# Minibinder variants against a halobacterial PIN-domain protein

The target was a putative nucleic acid-binding protein from Halobacteria that contains a PIN domain.

Target sequence: MTDSTVDFHPLFVDTGPLYARFDSADRHHDRTVSVLSRIREGSLRYRPLYTSRYVLGELTRLLLYNIGHTAASTALSTIRNSDLFVVLSDEQRSFQAACETFARYDDQAISLVDHLSAALAETHDIDHVFSFDCDFDTLGYVRVPDAHS

Starting binder sequence: FDEHALEKEANQFRKLFKRLKKRLKKIENEEFKEEKLEMIEEFEKQLEEDLSPDEKVDLLMEIAREIDETIEKLKEIEKEEEEEGGEEQ

Structure prediction before any mutation:
């Protein structure tokens, strides 16, 4: 009879895992399916799941290029219709912060989209990121899945 | 992903199958037409199976990929058939 709401952490979901979920040929597909299944079942305590319009833009571009329009459209609709995901809108403040961190991390090949994701996560007090990109470790986030698991 | 989102996508595919079947029936290439109509019928059967949410996402994405490949090839066939028929006009 524990209060499960108190135990949940919000999670930002990056392009990599979303792409891997929708492309069964992706090397991270099975891992992503496992993580998302555990989240849905409640054994991995993340709720709500956040993503962004920028991530959806990246996701659909990759799916369109690598698979096709029907695949990209299906993935987009599935995410947008799901009660599990909250799609964050950009704010001018978050974009400005992302541009500043992009300039500051001038010795890293971290994309502006990743900096935007970090800025949105900070604005919404999200400390955990679902990503296979170690850049989020560099940006100071707890990356899921972690090595400690 | 939740069941209602996946069923909504399945319904979109059922509508798409109806439109795609009509388009396939118009082409003269009988081998392609028969192959792809059989493919669509098999997918229609699979969508009616009692699938887990994870299995259903994978099926929907498989269908999407096959539809994209079919549409791309179908466009080539339609262009070829119009060009051959255009000479008669």
């Amino acid at each position: 009879m524990t209060d499960s709401t108190v135990d949940f952490h919000p999670l930002f979901v990056d392009t990599g895992p979303l792409y891997a979920r929708f492309d069964s040929a992706d090397r991270h597909h099975d891992r992503t399916v496992s993580v998302l299944s555990r989240i849905r079942e409640g054994s991995l305590r993340y709720r709500p799941l956040y993503t962004s319009r920028y991530v959806l833009g990246e996701l659909t571009r990759l799916l369109l290029y690598n698979i096709g329009h029907t695949a990209a459209s299906t993935a987009l609709s599935t995410i947008r219709n799901s009660d599990l995901f909250v799609v964050l809108s950009d704010e001018q403040r978050s974009f400005q912060a992302a541009c500043e961190t992009f300039a500051r991390y001038d010795d890293q090949a971290i994309s502006l989209v990743d900096h935007l994701s970090a800025a949105l996560a900070e604005t919404h007090d999200i400390d955990h990121v679902f990503s296979f990109d170690c850049d989020f470790d560099t940006l100071g986030y707890v990356r899921v899945p972690d090595a400690h698991s | 992903f939740d069941e209602h989102a996946l069923e909504k996508e399945a319904n979109q595919f059922r509508k798409l199958f109806k439109r795609l079947k009509k388009r396939l029936k118009k082409i003269e290439n009988e081998e392609f037409k028969e192959e792809k109509l059989e493919m669509i019928e098999e997918f229609e059967k699979q969508l009616e199976e009692d699938l887990s949410p994870d299995e259903k996402v994978d099926l929907l994405m498989e269908i999407a990929r096959e539809i994209d490949e079919t549409i791309e090839k179908l466009k080539e066939i339609e262009k070829e058939e119009e060009e051959e028929g255009g000479e008669e006009q």

All structures and outcomes below were predicted by computation and judged at the modelled interface, not measured.

## Acidic side chains on binder helices 1 and 3

Trial 1. With Asp54Arg, predicted recognition of the target deteriorated sharply relative to the starting design. Asp54, on binder helix 3, had formed salt bridges with target Arg21 and Arg40, a backbone hydrogen bond to Arg21 and a hydrogen bond to Ser37, while resting against Val33. The variant could not be placed reliably on the target, probably because the swap brought a long, positive side chain to two positive partners. The starting design remained the incumbent.

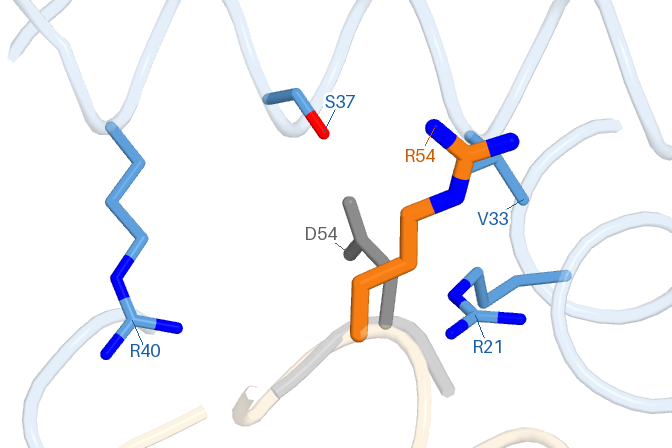
Asp54Arg, with the old side chain in gray, the new one in orange, and target Arg21, Val33, Ser37 and Arg40 in blue. Only one of the repeated predictions is pictured each time, with dashes for its possible hydrogen bonds; some don't hold up in repeat predictions, and the text doesn't count them.

Trial 2. Here Glu9Ala raised predicted binding. Glu9, on binder helix 1, had lain against target Ser77 and Thr78, whereas alanine only grazed Thr78. The glutamate had made no salt bridge or hydrogen bond to the target, so the swap may have relieved a tight spot of a long side chain with an unpaired charge. Ala9 was carried forward.

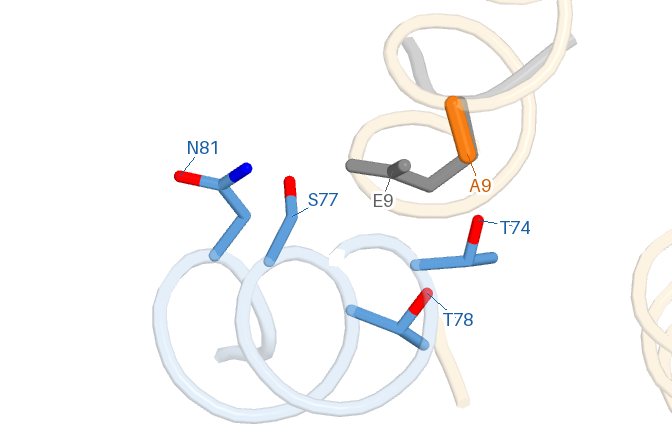
Glu9Ala beside target Thr74, Ser77, Thr78 and Asn81.

Trial 3. Scored Asp68Tyr. Verdict: a predicted loss. Asp68, on binder helix 3, had hydrogen-bonded to the backbone of target His69, Thr70 and Ala71 and to the Thr70 side chain. A small carboxylate suits the start of a helix, where backbone NH groups lack partners. Tyrosine leaned on target Gly68 and His69 but made none of those bonds, which likely explained the loss. Asp68 stayed.

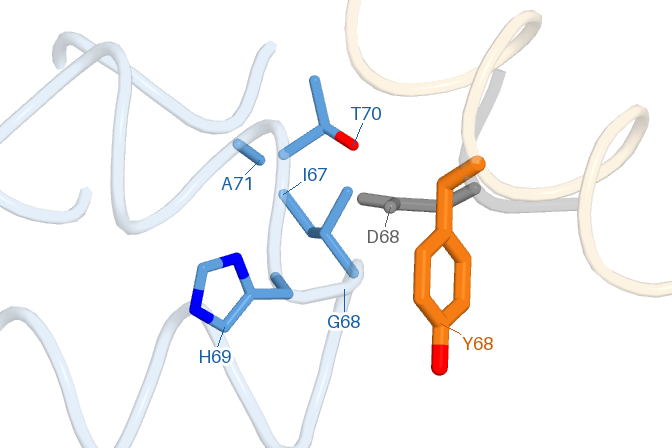
Asp68Tyr beside target Ile67, Gly68, His69, Thr70 and Ala71.

## The binder's N-terminal loop and the surface around target Phe22

Trial 4. So, Phe1Tyr versus the incumbent: the variant was predicted to bind far more weakly. Phe1, in the binder's N-terminal loop, had nestled among target Phe22, Thr78, Ile79 and Phe85. Tyrosine added only a hydroxyl, yet no dependable binding arrangement emerged. This largely nonpolar pocket presumably could not accommodate a polar group. The swap was dropped.

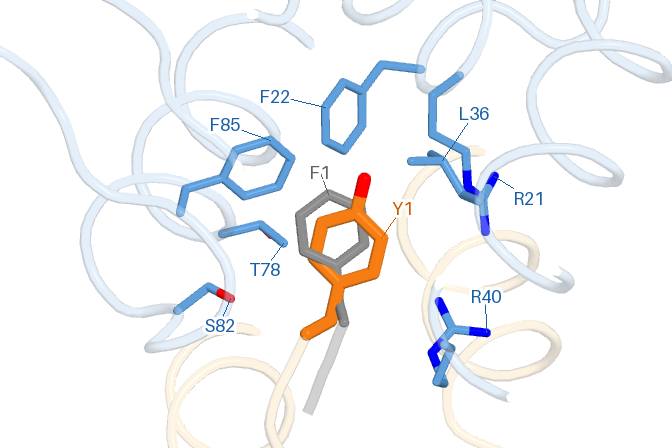
Phe1Tyr among target residues including Arg21, Phe22, Thr78, Ser82 and Phe85.

Trial 5. With Asp2Ser/Asp58Gln, the binder's modelled grip on the target was far worse. Binder Asp2, in the loop, had hydrogen-bonded to target Ser82 and the backbone of Asp83. Binder Asp58, on helix 3, had formed a salt bridge with target Arg21. Both carboxylates went at once, and the complex was too uncertain for new contacts to be read, so neither swap could be singled out. Neither was kept.

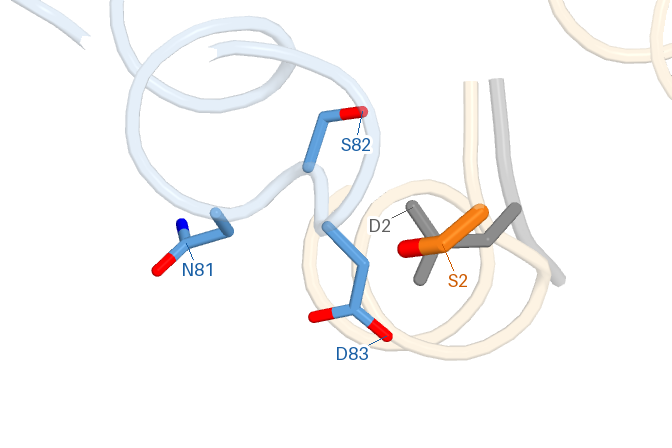
Asp2Ser beside target Asn81, Ser82 and Asp83.

Trial 6. Edited by Met61Ile, the binder was expected to bind less strongly. Met61, on binder helix 3, had spanned target Phe22, Ala71 and Thr74. Isoleucine reached only Phe22, and binder Val57 lost its own contact with that ring. Both side chains are hydrophobic, so shape seemed to matter: flexible methionine could extend across a surface that the shorter, branched isoleucine could not. Met61 stayed.

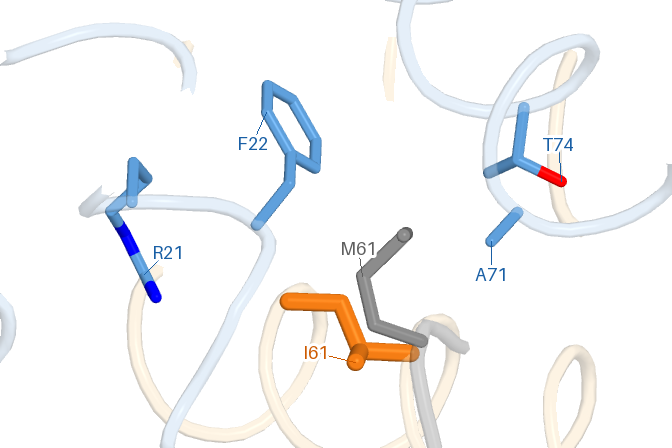
Met61Ile beside target Arg21, Phe22, Ala71 and Thr74.

Trial 7. Once Phe1Glu was made, computed recognition of the target deteriorated severely. The binder gave up the ring that had touched target Phe22, Thr78, Ile79 and Phe85, and its position on the target became uncertain. Burying a charge among nonpolar residues is costly, so the result supported the inference drawn from tyrosine. The incumbent stood.

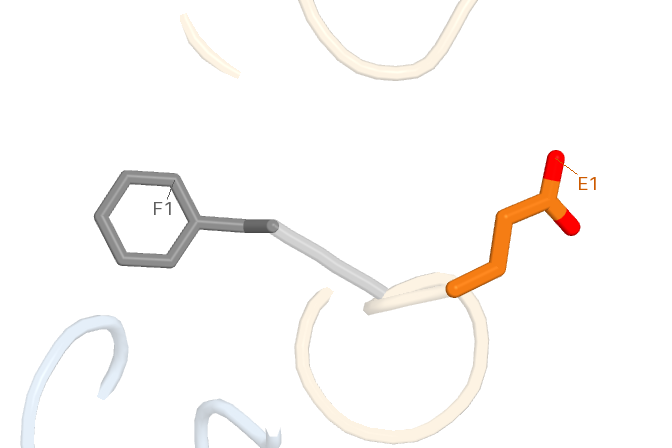
Phe1Glu, with the old binder overlaid on the new pose and no target residue near enough to draw.

## The interface margins and the target's Asn81 to Asp83 stretch

Trial 8. Here Lys8Ile/Glu69Lys raised predicted binding. On binder helix 1, both the old Lys8 and the new Ile8 lay against target Asn81. Binder position 69, on helix 3, had no lasting target contact before or after. Isoleucine may have offered a firmer packing surface, or the altered charges may have helped, but the contacts did not separate the two swaps. Both entered the incumbent.

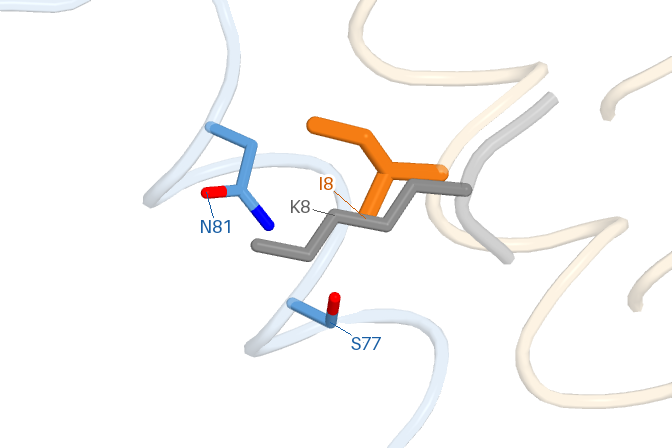
Lys8Ile beside target Ser77 and Asn81.

Trial 9. Scored Pro53Ile. Verdict: about neutral in the prediction. Near the start of binder helix 3, isoleucine rested on target Arg40 as proline had. Binder Phe1 gained a contact with target Arg21, while hydrogen bonds from binder Asp2 to target Ser82 and from binder Asp54 to target Ser37 disappeared. These shifts may have offset one another. The incumbent was unchanged.

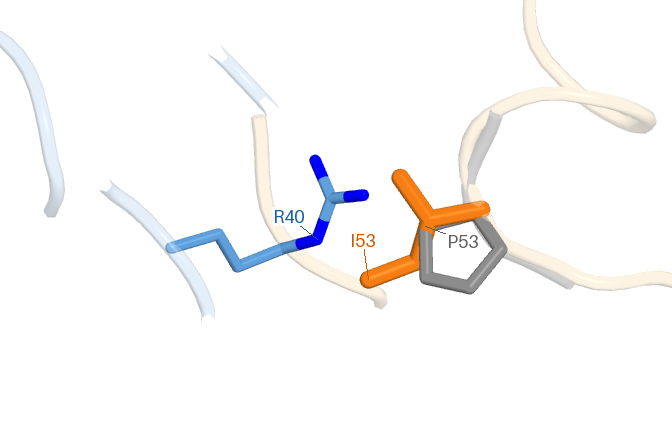
Pro53Ile beside target Arg40.

Trial 10. So, Ile71Pro versus the incumbent: the two were predicted to bind about equally. Ile71, on binder helix 3, had only brushed target Thr70, and proline made no persistent contact. Binder Gln12 and Asp54 lost their hydrogen bonds to target Ser77 and Ser37, respectively, and binder Phe13 came away from target Thr74. Proline also tends to disrupt helices, so the contacts left this tolerance unexplained. The swap was not kept.

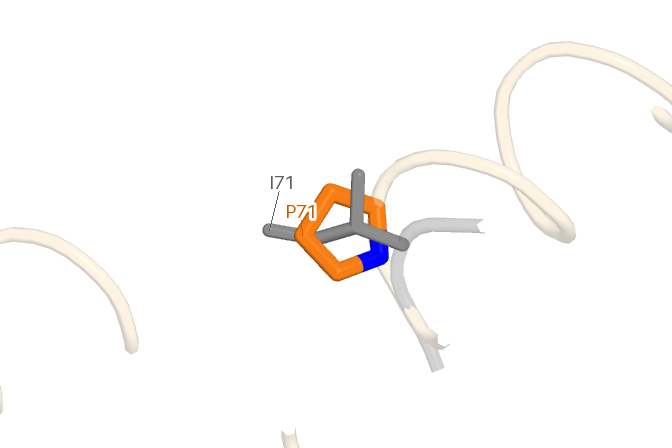
Ile71Pro, with the old binder superimposed on the new pose and no target residue within drawing range.

Trial 11. With Asp2Met, the modelled binder gripped the target far worse. Binder Asp2 had sat near the like charge of target Asp83, but it had also touched and hydrogen-bonded to target Ser82 and bonded to the Asp83 backbone. Methionine made only a backbone hydrogen bond to Asp83. Binder Phe1 also lost contact with target Ile79, as did binder Asp54 with target Val33. The aspartate's apparent role in positioning the loop seemed to outweigh any repulsion, and it stayed.

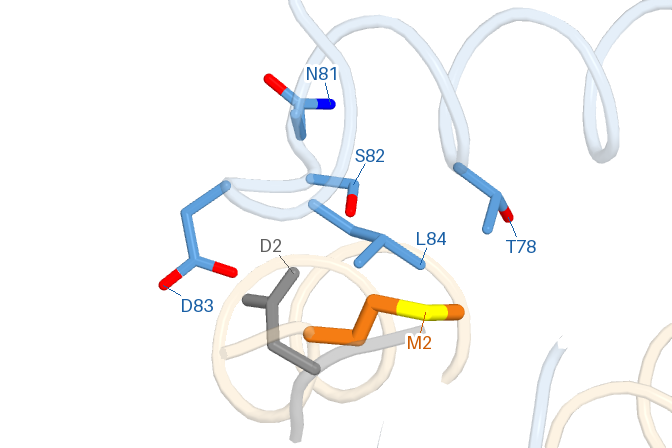
Asp2Met beside target Thr78, Asn81, Ser82, Asp83 and Leu84.

Trial 12. Edited by Phe13Leu, the binder was expected to bind more strongly. Phe13, on binder helix 1, had pressed against target Thr70 and Thr74, whereas leucine touched both only lightly. The smaller hydrophobic side chain may have let the helices settle together more comfortably. As at binder position 9, less contact went with a better prediction. Leu13 was carried forward.

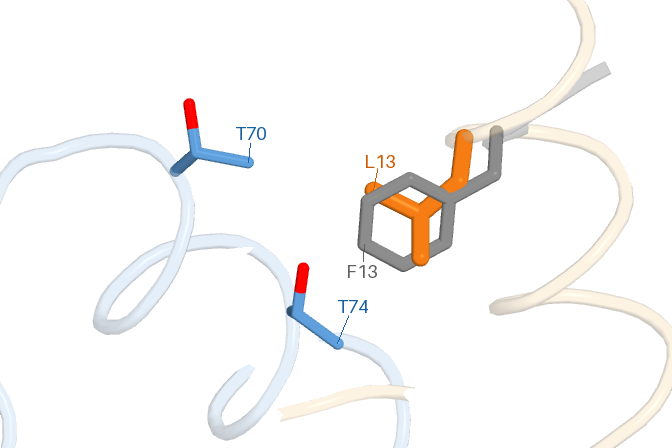
Phe13Leu beside target Thr70 and Thr74.

## The C-terminal part of binder helix 3

Trial 13. After Glu83Gly was made, predicted recognition continued essentially unaltered. Neither residue at this binder position held a contact with the target, which probably explained why removing a charge and adding flexibility mattered little. The incumbent kept Glu83.

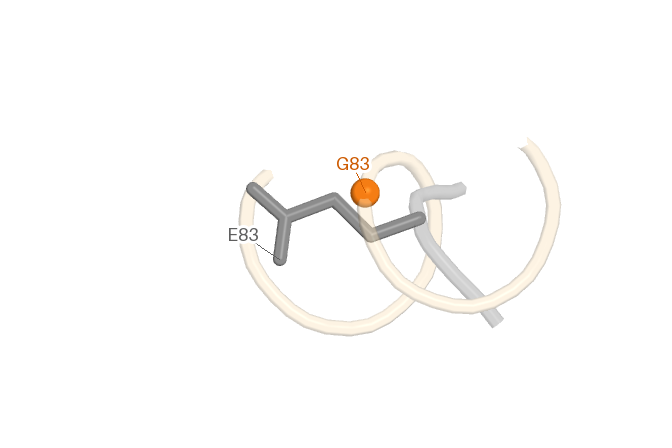
Glu83Gly, with no target residue close enough to show.

Trial 14. Here Lys75Arg kept computed binding roughly steady. The swap preserved the positive charge at a binder position where neither side chain consistently reached the target. Elsewhere, binder Phe1 picked up target Ser82 and binder Asp54 lost target Val33, with no evident net effect. Lys75 stayed.

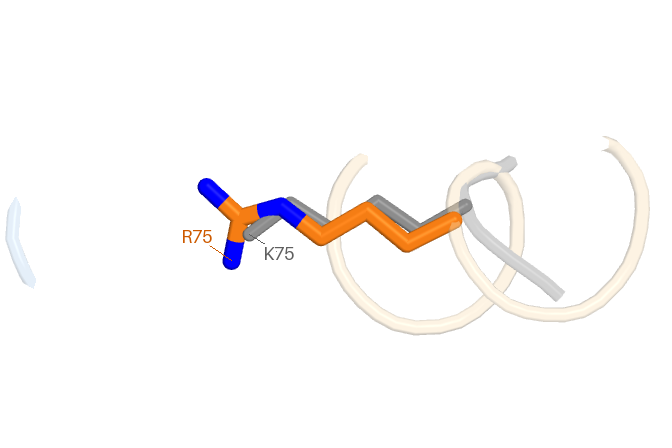
Lys75Arg, with no target residue near enough to draw.

## Binder positions facing target Thr78, Ser82 and Arg40

Trial 15. Scored Ala5Ser/Leu13Phe. Verdict: a large predicted loss. On binder helix 1, Ser5 lay against target Asn81 and Ser82 just as alanine had, while Phe13 restored fuller contact with target Thr70 and Thr74. Reversing the swap from trial 12 probably accounted for some of the loss. Serine's hydroxyl, which gained no hydrogen bond to the target, may have added to it, but that swap was not tested alone. The pair was dropped.

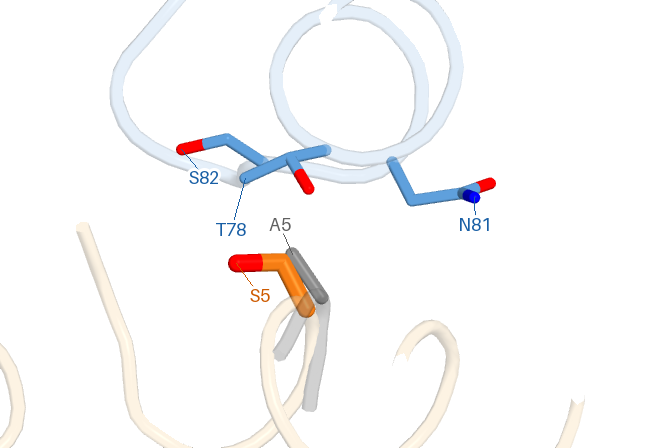
Ala5Ser beside target Thr78, Asn81 and Ser82.

Trial 16. So, Ala9Leu versus the incumbent: the variant was predicted to bind much more weakly. Binder Ala9 had skimmed target Thr74, Ser77 and Thr78, and leucine pressed on the latter two. Binder Phe1 gained contact with target Ser82, but binder Ala5 lost it, and binder Asp2 lost its hydrogen bonds to target Ser82 and the Asp83 backbone. The longer side chain may have acted as a wedge that shifted the binder's N-terminal end. Ala9 stayed.

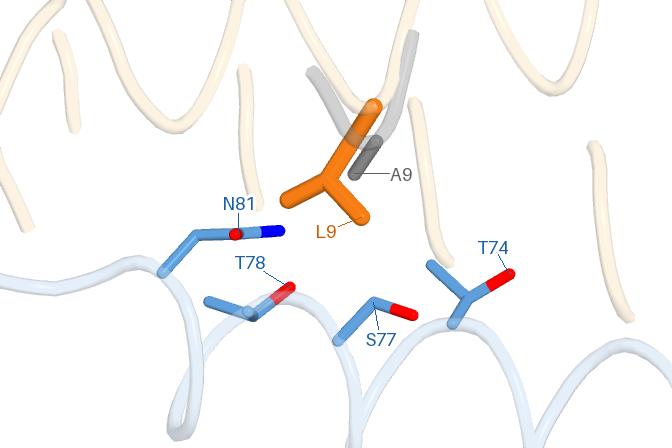
Ala9Leu beside target Thr74, Ser77, Thr78 and Asn81.

Trial 17. With Pro53Ile, now tried on an incumbent carrying Leu13, the binder's predicted grip improved. Isoleucine again replaced proline against target Arg40, binder Phe1 again gained target Arg21, and binder Asp2 again lost its hydrogen bond to target Ser82. Unlike in trial 9, the swap cost no bond between binder Asp54 and target Ser37. Its value seemed to depend on the surrounding sequence, though the contacts did not establish why. Ile53 was carried forward.

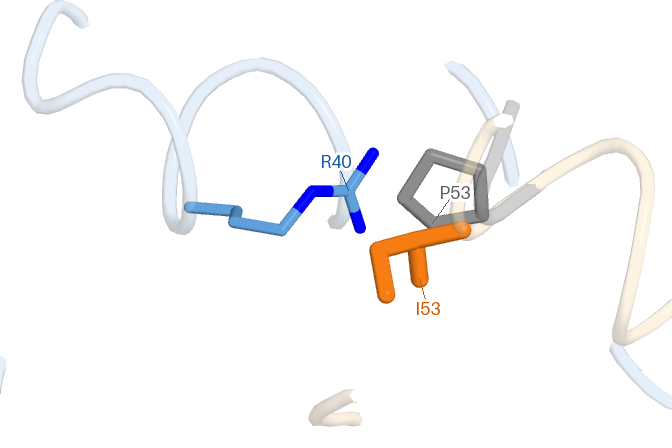
Pro53Ile next to target Arg40.

Trial 18. Edited by Phe1Met, the binder was expected to bind about as strongly. Methionine kept the ring's contacts with target Arg21, Phe22, Thr78 and Phe85, lost Ile79, and added a backbone hydrogen bond to Ser82. Alongside the tyrosine and glutamate results, this suggested that the pocket needed nonpolar bulk more than an aromatic ring. The incumbent kept Phe1.

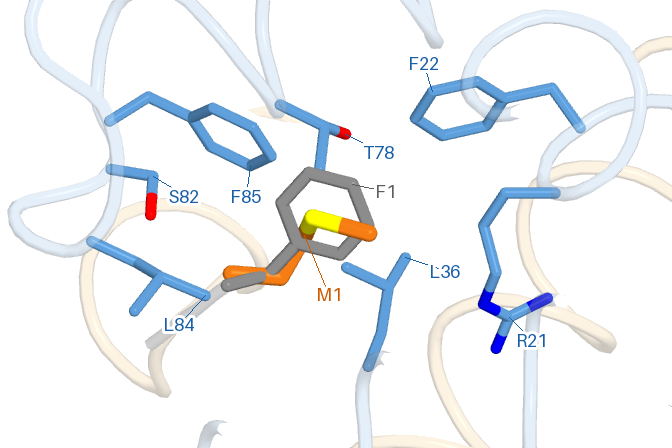
Phe1Met among target residues including Arg21, Phe22, Thr78, Ser82 and Phe85.

Trial 19. When Ala9Val was made, predicted recognition remained much the same. Valine sat against target Ser77 and Thr78, which alanine had only grazed. Binder Met61 gained target Ala75, while binder Leu16 lost target Thr70. The site appeared to have room for compact valine, although the longer leucine and glutamate had fared worse than alanine. Ala9 stayed.

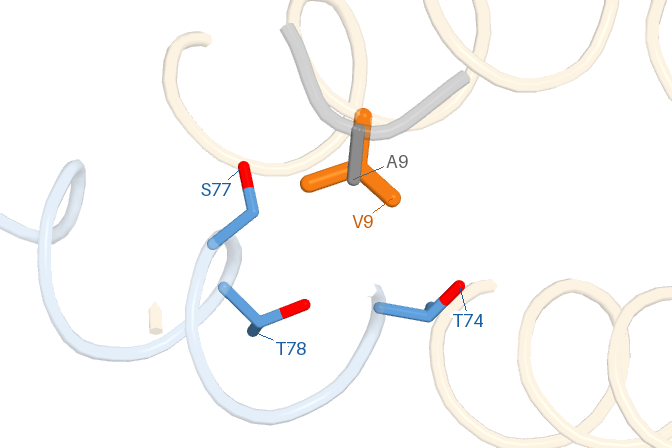
Ala9Val beside target Thr74, Ser77 and Thr78.

## The whole interface

The best design overall was the incumbent from trial 17. It carried Lys8Ile/Glu9Ala/Phe13Leu/Pro53Ile/Glu69Lys and was predicted to bind far better than the start, with a confidently modelled interface.

Final binder sequence: FDEHALEIAANQLRKLFKRLKKRLKKIENEEFKEEKLEMIEEFEKQLEEDLSIDEKVDLLMEIAREIDKTIEKLKEIEKEEEEEGGEEQ

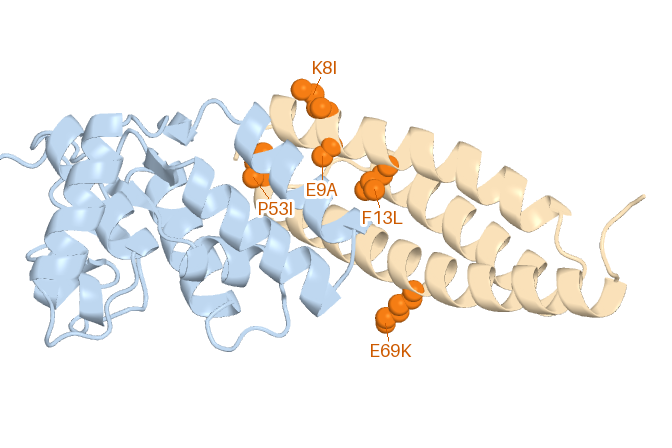
The final complex, with the target in pale blue, the binder in pale orange and the side chains that differ from the start as orange spheres.

The predictions favored a binder with aspartates at three polar sites: Asp54 against target Arg21 and Arg40, Asp68 at the start of the target helix bearing Thr70, and Asp2 at the target's Ser82 and Asp83 loop. Binder Asp58 also paired with target Arg21, although its contribution was never isolated. Around target Phe22, the predictions favored nonpolar side chains, with phenylalanine or methionine at binder position 1 and the reach of methionine at position 61.

Along binder helix 1, they favored modest size: alanine or valine at position 9, leucine over phenylalanine at 13 and, less certainly, alanine at 5. Binder Ile8 and Lys69 were supported only as a pair, and Ile53 helped in just one of two backgrounds. Swaps at binder positions 71, 75 and 83 made little difference.

The changes to avoid in the binder, by these predictions, were reversing the charge at position 54, placing a polar or charged group at 1, trading the hydrogen-bonding aspartate at 2 or 68 for bulk, shortening 61 to isoleucine, and putting a long side chain at 9.